The target is a DUF5329 domain-containing protein from Burkholderiales.

Target sequence: MFRRNFLVSMTSLLALGAARAAPAAHEQTRIEKLIRFVETQKDMKFVRNGTEYTCADAGRFLRGKLEAMGREVTTAREFIERIASKSSMSGQPYQVKFADGRTMLASQFLHEELKRLDSGATS

Starting nanobody, numbered sequentially along its chain: QLQLVESGGGLVQAGGSLRLSCTASGSTGEMGWFRQGPGKEREFVAVIARGATTGYYVDSVKGRFTISRDNAKNTLYLQMNSLKSEDTAVYYCAAARPFYESHLYWGKGTRVTVSS

The predicted pose of the binder on its target:
């Protein structure tokens, strides 16, 4: 009786608070900017499980995956890590492929853009 | 609700071949195969995109298994060659709706037993 009403329940509630709220408005804006960044990369391909997709297809894919899994995402960093980094089916990392054939991890590509957004740099 | 029905499982000798099929009740994005061996967790085997001619495979089956699909028939295939006893498992078809990879629909599975 006594122990269930004590401050331990606040700590336990924080530990049990694995259920996530929707992202705050500023994080929603940052997530939208990241998706827009991907979907406007005209000459870049988004690579999933060895298949190349256009930037428009990648944008649709990221929005759809976010919609399906959005209750697990509250920040732009979590969006990159949980939605935009690897295949839910195979576990393989997503990649981006540039016009010159160079590739990089999609997670790195998006983290670099997020860092640019956070520095206040506008190009 | 997307429905997936597997067929083609059975008993086969080591070194033999078997072809699995999976028919989907509607349009799919990526489709794949998973398997669960005795006493093991379900593991990824192979996946193929709707428009792809080649799939992506777990290392242990590369060169022996071939995933393919016929989109007109909503059917996924797994050609399994050079079968080994460690390939013994229940094989599950999995599919996503287009652009909704994180929610997978599952078949009931088809049993493959590889005997020596």
């Amino acid at each position: 009786m006594f122990r269930r009403n004590f401050l331990v329940s606040m700590t336990s509630l924080l530990a049990l608070g694995a259920a996530r709220a929707a992202p705050a408005a500023h994080e929603q804006t940052r997530i939208e900017k990241l998706i827009r960044f991907v979907e406007t990369q005209k000459d870049m391909k988004f690579v999933r499980n060895g298949t190349e997709y256009t930037c428009a297809d990648a944008g649709r894919f990221l929005r759809g995956k976010l919609e399906a899994m959005g209750r697990e995402v509250t920040t732009a960093r979590e969006f990159i890590e949980r939605i935009a980094s690897k295949s839910s089916m195979s576990g393989q990392p997503y990649q981006v492929k540039f016009a010159d054939g160079r590739t990089m991890l999609a997670s790195q590509f998006l983290h670099e853009e997020l860092k640019r957004l956070d520095s206040g740099a506008t190009s | 609700q997307l429905q997936l029905v597997e067929s083609g499982g059975g008993l086969v000798q080591a070194g033999g071949s078997l072809r699995l099929s999976c028919t989907a009740s509607g349009s799919t994005g990526e489709m794949g195969w998973f398997r669960q061996g005795p006493g093991k967790e379900r593991e990824f085997v192979a996946v193929i995109a709707r428009g792809a001619t080649t799939g992506y495979y777990v290392d242990s089956v590369k060169g022996r298994f071939t995933i393919s699909r016929d989109n007109a028939k909503n059917t996924l295939y797994l050609q399994m060659n050079s079968l080994k006893s460690e390939d013994t498992a229940v094989y599950y078809c999995a599919a996503a709706r287009p652009f909704y990879e994180s929610h997978l629909y599952w078949g009931k599975g088809t049993r493959v037993t590889v005997s020596s």

All structures and outcomes here come from computational predictions of the interface, not from measurements.

What happens with the mutation S102P, given that the nanobody's Ser102 rests against target Lys65 and Met69? The variant comes out about level in the prediction. Proline adds target Ala68, but neighboring residues lose hydrogen bonds, perhaps cancelling the gain. The starting design remains the reference, on which each variant is built until one surpasses it.

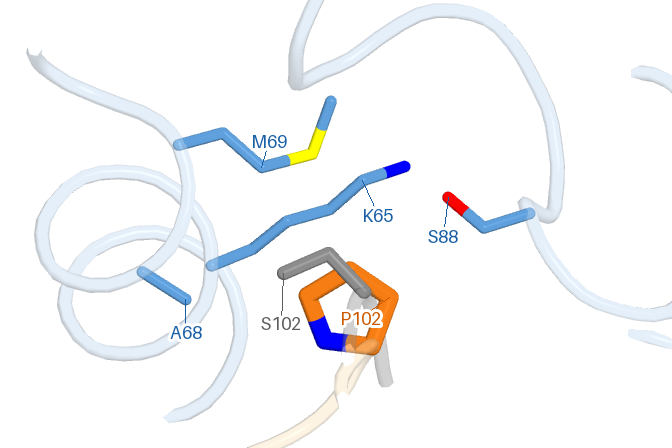
S102P, with the old side chain gray, the new one orange, and target Lys65, Ala68, Met69 and Ser88 blue. Only one of the repeated predictions is pictured each time, with dashes for its possible hydrogen bonds; the text follows the consensus of the predictions, so the two can differ.

How about T53S with Y100S, where Thr53 has no stable partner and Tyr100 touches target Gly64 and hydrogen-bonds to Glu67? The pair is predicted to improve binding and becomes the reference. Ser53 stays out of contact and Ser100 only grazes the target helix, but the binder's Glu101 gains contact with target Lys65. A smaller residue at 100 may let the loop settle, though neither mutation is tested alone.

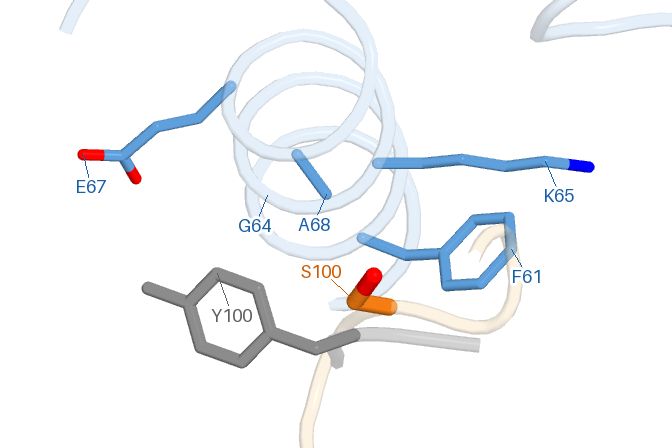
Y100S beside target Phe61, Gly64, Lys65, Glu67 and Ala68.

Neither Gly29 nor His103 consistently meets the target, so what do G29Y and H103Y do? They come out far behind in the prediction. Tyr29 reaches target Arg48 and Tyr53, Tyr103 finds no lasting partner, and the nanobody shifts position. The added bulk may displace a better arrangement.

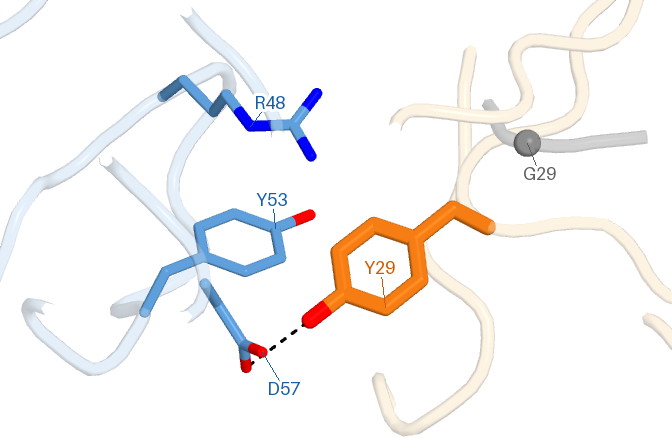
G29Y with target Arg48, Tyr53 and Asp57.

What of F99D with S102Y, when Phe99 lies against target Arg60 and Ser102 against Met69? Predicted binding is greatly impaired. Tyr102 spreads along the target helix and hydrogen-bonds to its Gly64 backbone, but Asp99 holds no contact, and Glu101 loses packing against target Phe61 and Lys65. Either the missing ring or the crowding could be responsible.

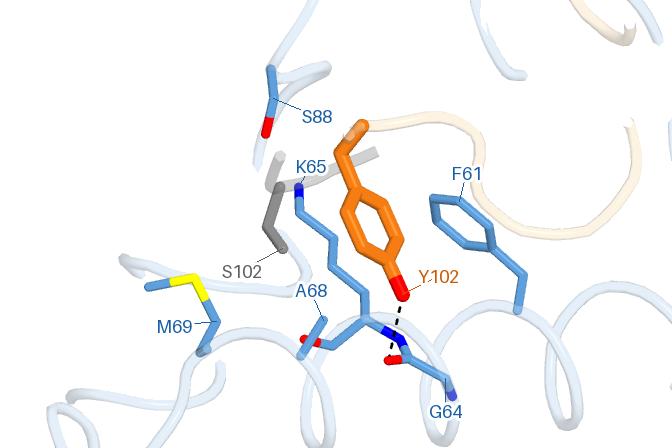
S102Y with target Phe61, Gly64, Lys65, Ala68, Met69 and Ser88.

Val47 sits against target Asn49 and Met89, and Phe99 against Arg60; what follows from V47N and F99I? The variant falls far behind in the prediction, with no reliable placement on the target. A polar amide may suit the target's methionine poorly, but there are no trustworthy contacts to check this against.

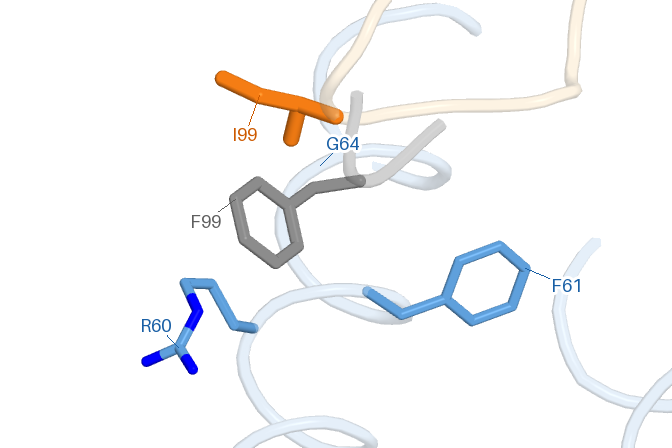
F99I with target Arg60, Phe61 and Gly64.

How do A95Y and E101W fare? Ala95 just brushes target Met89, while Glu101 contacts target Phe61, forms a salt bridge with Lys65 and hydrogen-bonds to Ser87, Ser88 and Tyr94. The mutations are predicted to impair binding severely. Tyr95 has no stable contact, and Trp101 leans on target Arg48 and Phe61 with none of those polar bonds, a likely part of the cost.

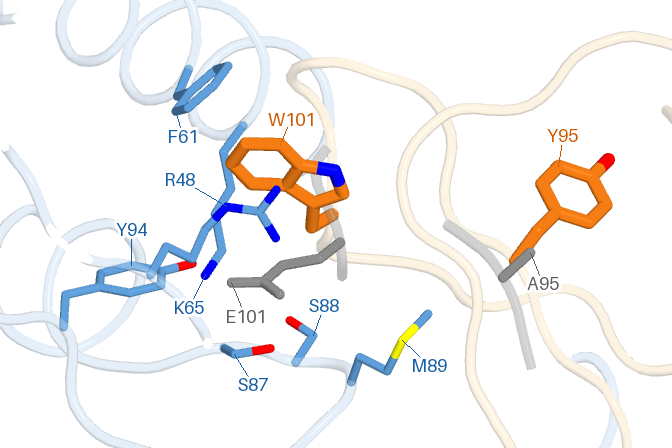
E101W and A95Y with target Arg48, Phe61, Lys65, Ser87, Ser88, Met89 and Tyr94.

And Y56T with S102D, where Tyr56 touches target Asn49 and Ser90 and hydrogen-bonds to Gln92, and Ser102 touches Met69? This variant comes out behind in the prediction. Thr56 bonds to the backbone of target Asn49 and still touches Gln92, while Asp102 keeps Met69. Threonine's smaller surface, or a second acid beside the binder's Glu101, may explain the decline.

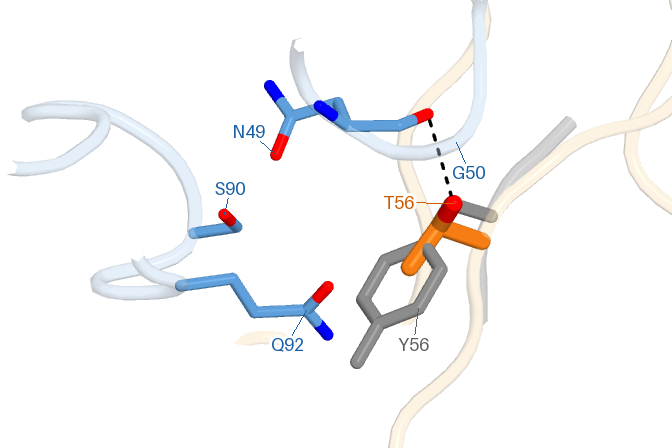
Y56T with target Asn49, Gly50, Ser90 and Gln92.

Ser100 skims the target helix and Leu104 rests on target Met89, so what should we expect of S100I and L104Q? The prediction puts them far behind. Ile100 only grazes target Ala68, while Gln104 keeps Met89 and bonds to the backbone of Ser88. That bond may not repay burying a polar group, or isoleucine may fit the loop badly.

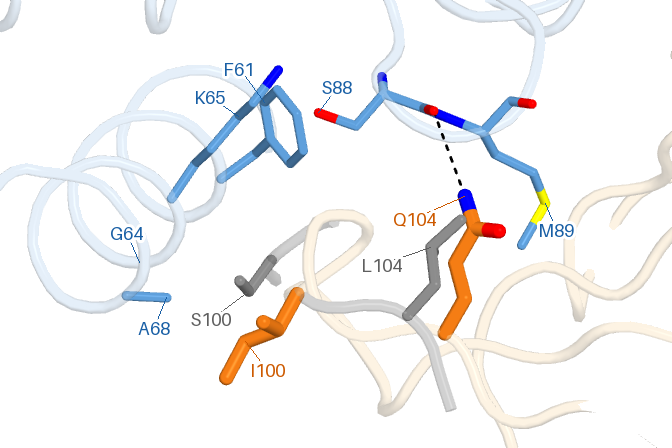
L104Q and S100I with target Phe61, Gly64, Lys65, Ala68, Ser88 and Met89.

What if F99H and E101I replace the ring on target Arg60 and the acid paired with target Lys65? A large loss of binding is predicted, and the nanobody cannot be placed with confidence. Isoleucine cannot form glutamate's salt bridge or side-chain hydrogen bonds, which is a plausible cause, although histidine may contribute.

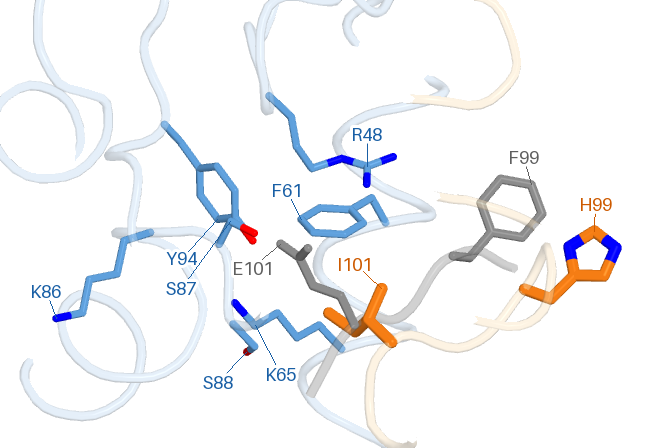
E101I and F99H with target Arg48, Phe61, Lys65, Ser87, Ser88 and Tyr94.

Where do F99I and L104I lead, with Phe99 on target Arg60 and Leu104 on Met89? They are predicted to impair binding. Ile104 retains target Met89, but Ile99 makes only glancing contact with Arg60, Phe61 and Gly64. A flat ring probably covers this helix better than a branched chain does.

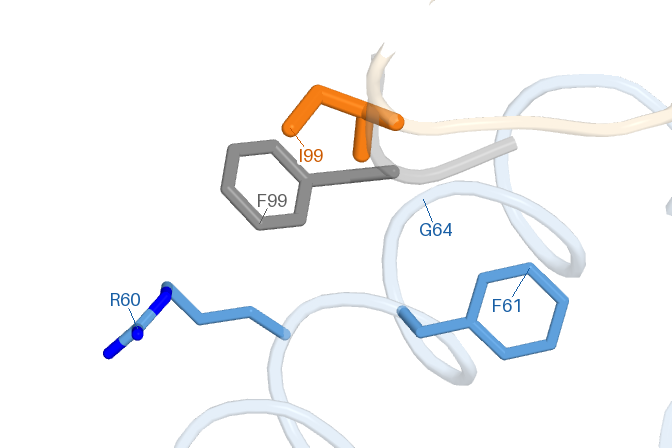
F99I beside target Arg60, Phe61 and Gly64.

What about S102M with L104I, at residues touching target Met69 and Met89 respectively? The variant trails the reference in the prediction. Met102 adds target Ala68 and Ile104 keeps Met89, so the contacts do not explain the loss. Both variants carrying L104I fall behind, but neither isolates it.

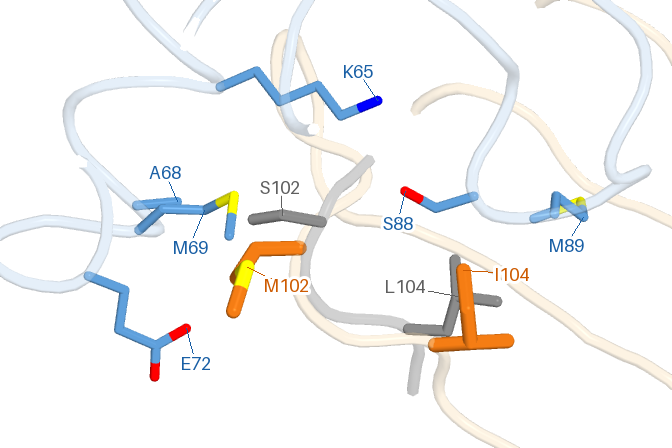
S102M and L104I with target Lys65, Ala68, Met69 and Met89.

Glu101 pairs with target Lys65 and bonds to Ser87, Ser88 and Tyr94, while Ser102 touches Met69; how do E101D and S102P compare? They come out ahead in the prediction and form the new reference. Asp101 keeps the salt bridge and bonds to target Ser88 and Tyr94, while Pro102 spans Lys65, Ala68 and Met69. Since proline alone makes little difference in the starting design, the shorter acid and stiffer loop may work together.

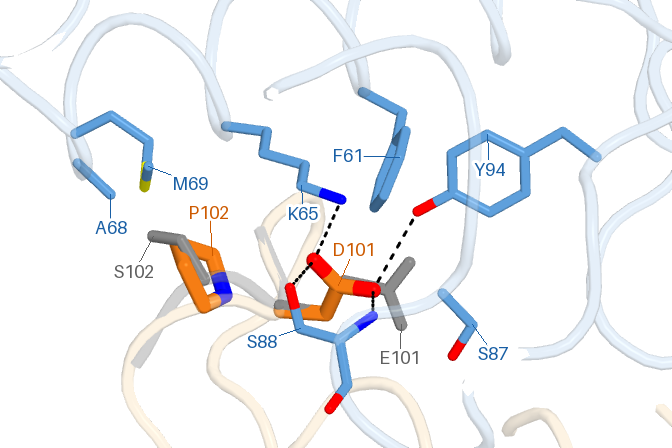
E101D and S102P with target Phe61, Lys65, Ala68, Met69, Ser88 and Tyr94.

What comes of A96I with H103Y, when Ala96 lightly touches target Met89 and His103 now hydrogen-bonds to the backbone of target Ala68? Predicted binding drops sharply. Tyr103 stays against that alanine without the bond, and Ile96 merely brushes target Arg48 and Met89. Both the lost bond and the extra bulk could matter.

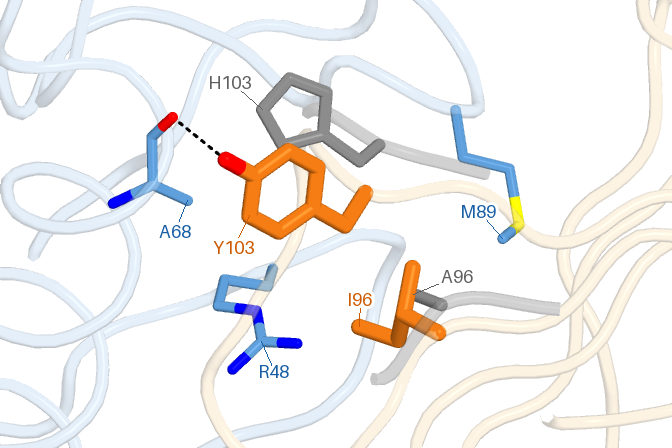
H103Y and A96I with target Arg48, Ala68 and Met89.

Ser100 has only faint contact with target Phe61, Gly64, Lys65 and Ala68, so what does S100R do? It is predicted to impair binding. Arg100 forms a salt bridge with target Glu67, but Asp101 loses a hydrogen bond to target Ser88. As with tyrosine here, reaching that glutamate seems to come at the neighboring residue's expense.

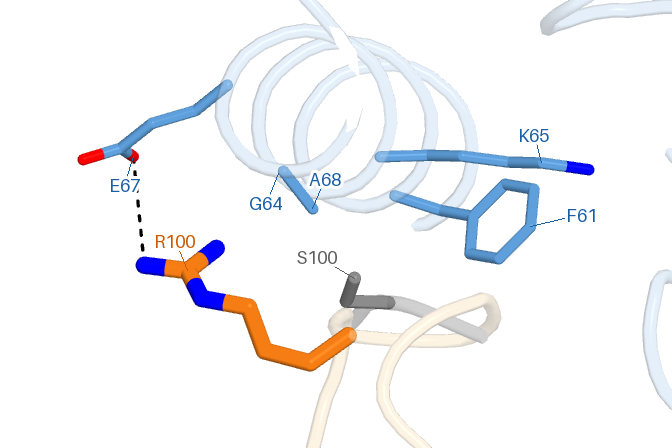
S100R with target Phe61, Gly64, Lys65, E67 and Ala68.

How does A49V turn out, given that Ala49 sits against target Thr51? It lands far behind in the prediction. Valine brushes target Arg48, Asn49, Thr51 and Tyr53 without settling against any, which suggests there is too little room for a branched side chain.

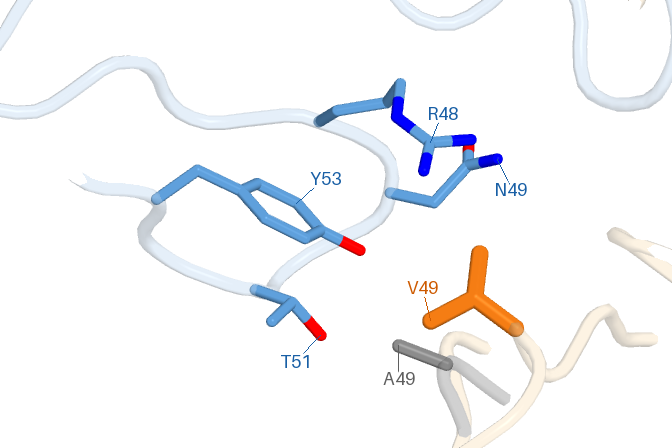
A49V with target Arg48, Asn49, Thr51 and Tyr53.

What about P98G, at a proline with no lasting target contact? The mutation is predicted to improve binding and joins the reference. Gly98 has no stable partner either, but Glu30 now lies against target Arg48, and Phe99 bonds to that arginine through its own backbone and reaches target Tyr53. Glycine's flexibility probably lets the loop rearrange, outweighing some packing lost at the binder's Ala49 and Asp101.

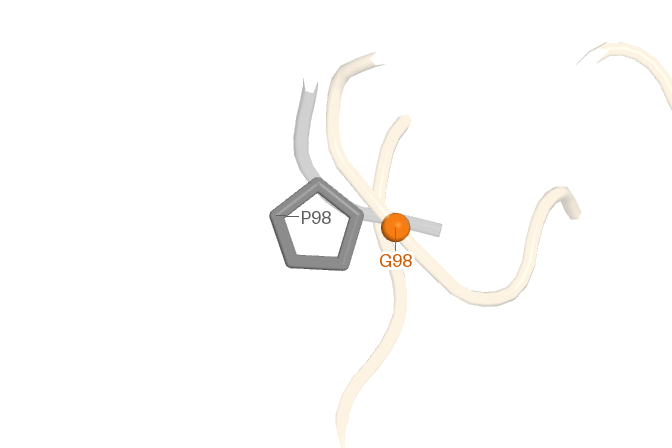
P98G, with no target residue near enough to draw.

Ala96 still only grazes target Met89; what does A96I do on its own? The variant comes out far behind in the prediction. Ile96 meets that methionine more fully, but Phe99 loses its hydrogen bond to target Arg48, and Ser100 loses one to the backbone of target Phe61. The larger side chain appears to push the loop out of place.

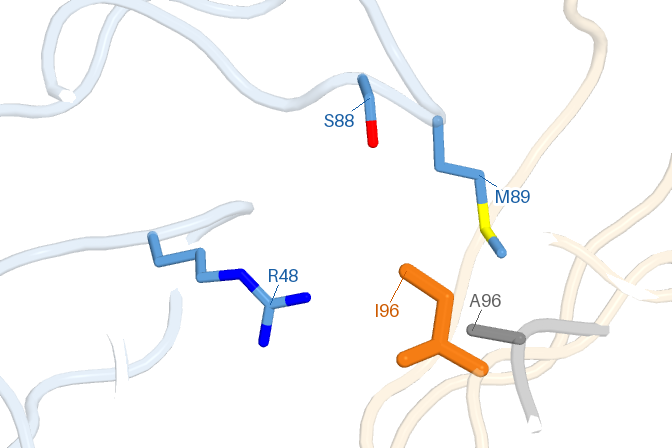
A96I with target Arg48, Ser88 and Met89.

And P102S, which restores serine where proline rests on target Ala68 and Met69? It is predicted to impair binding. Ser102 keeps only the methionine, and although some earlier contacts return, Glu30 loses its packing against target Arg48 and Phe99 its contacts with Arg48 and Tyr53. In this setting, proline seems to help shape the whole loop.

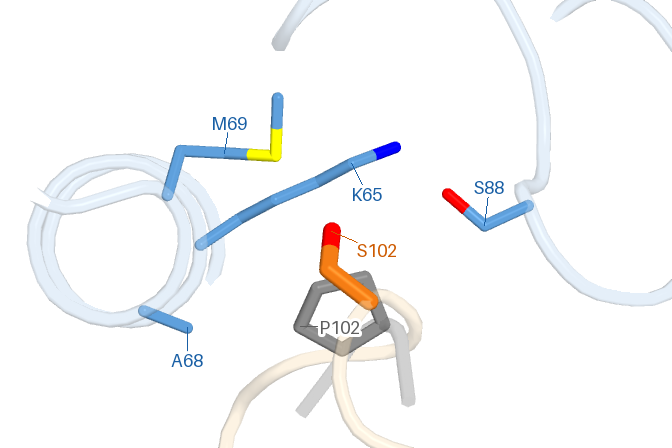
P102S with target Lys65, Ala68, Met69 and Ser88.

The best design overall carries T53S, P98G, Y100S, E101D and S102P. It comes out far ahead of the start in the prediction, with a confidently modelled interface.

Final sequence: QLQLVESGGGLVQAGGSLRLSCTASGSTGEMGWFRQGPGKEREFVAVIARGASTGYYVDSVKGRFTISRDNAKNTLYLQMNSLKSEDTAVYYCAAARGFSDPHLYWGKGTRVTVSS

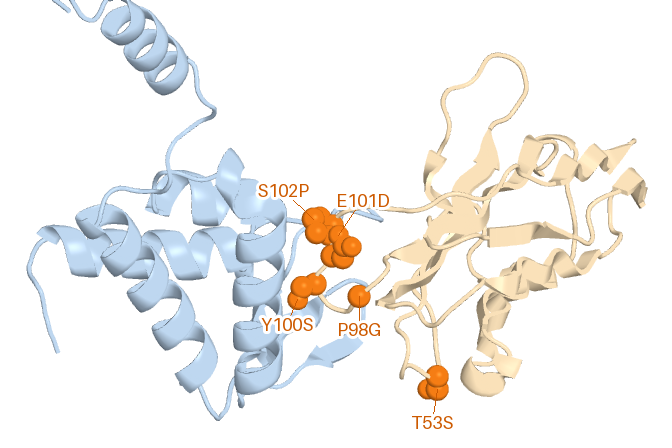
The final complex, with the target pale blue, the nanobody pale orange and the side chains that differ from the start as orange spheres.

What, then, does this target want from a binder? The predictions favor hydrophobic side chains around target Met89, supplied by Phe34, Val47 and Leu104. Nearby, the aromatic Phe44 meets target Ser90, and Tyr56 meets target Asn49 and Gln92. The binder's Glu30 forms a salt bridge with target Arg48 and a hydrogen bond with Asn49.

In the binder loop facing the target helix, they favor flexible glycine at 98, phenylalanine's ring at 99 against target Tyr53, Arg60 and Phe61, small serine at 100, and proline at 102 against target Ala68 and Met69. An acid at 101 is also favored, although it is not among the main final contacts and its replacements are tested only in pairs.

The predictions argue against added bulk at binder positions 49, 96 and 100 and, less certainly, against polar replacements around target Met89. A new contact is worth little here if it unsettles those around it.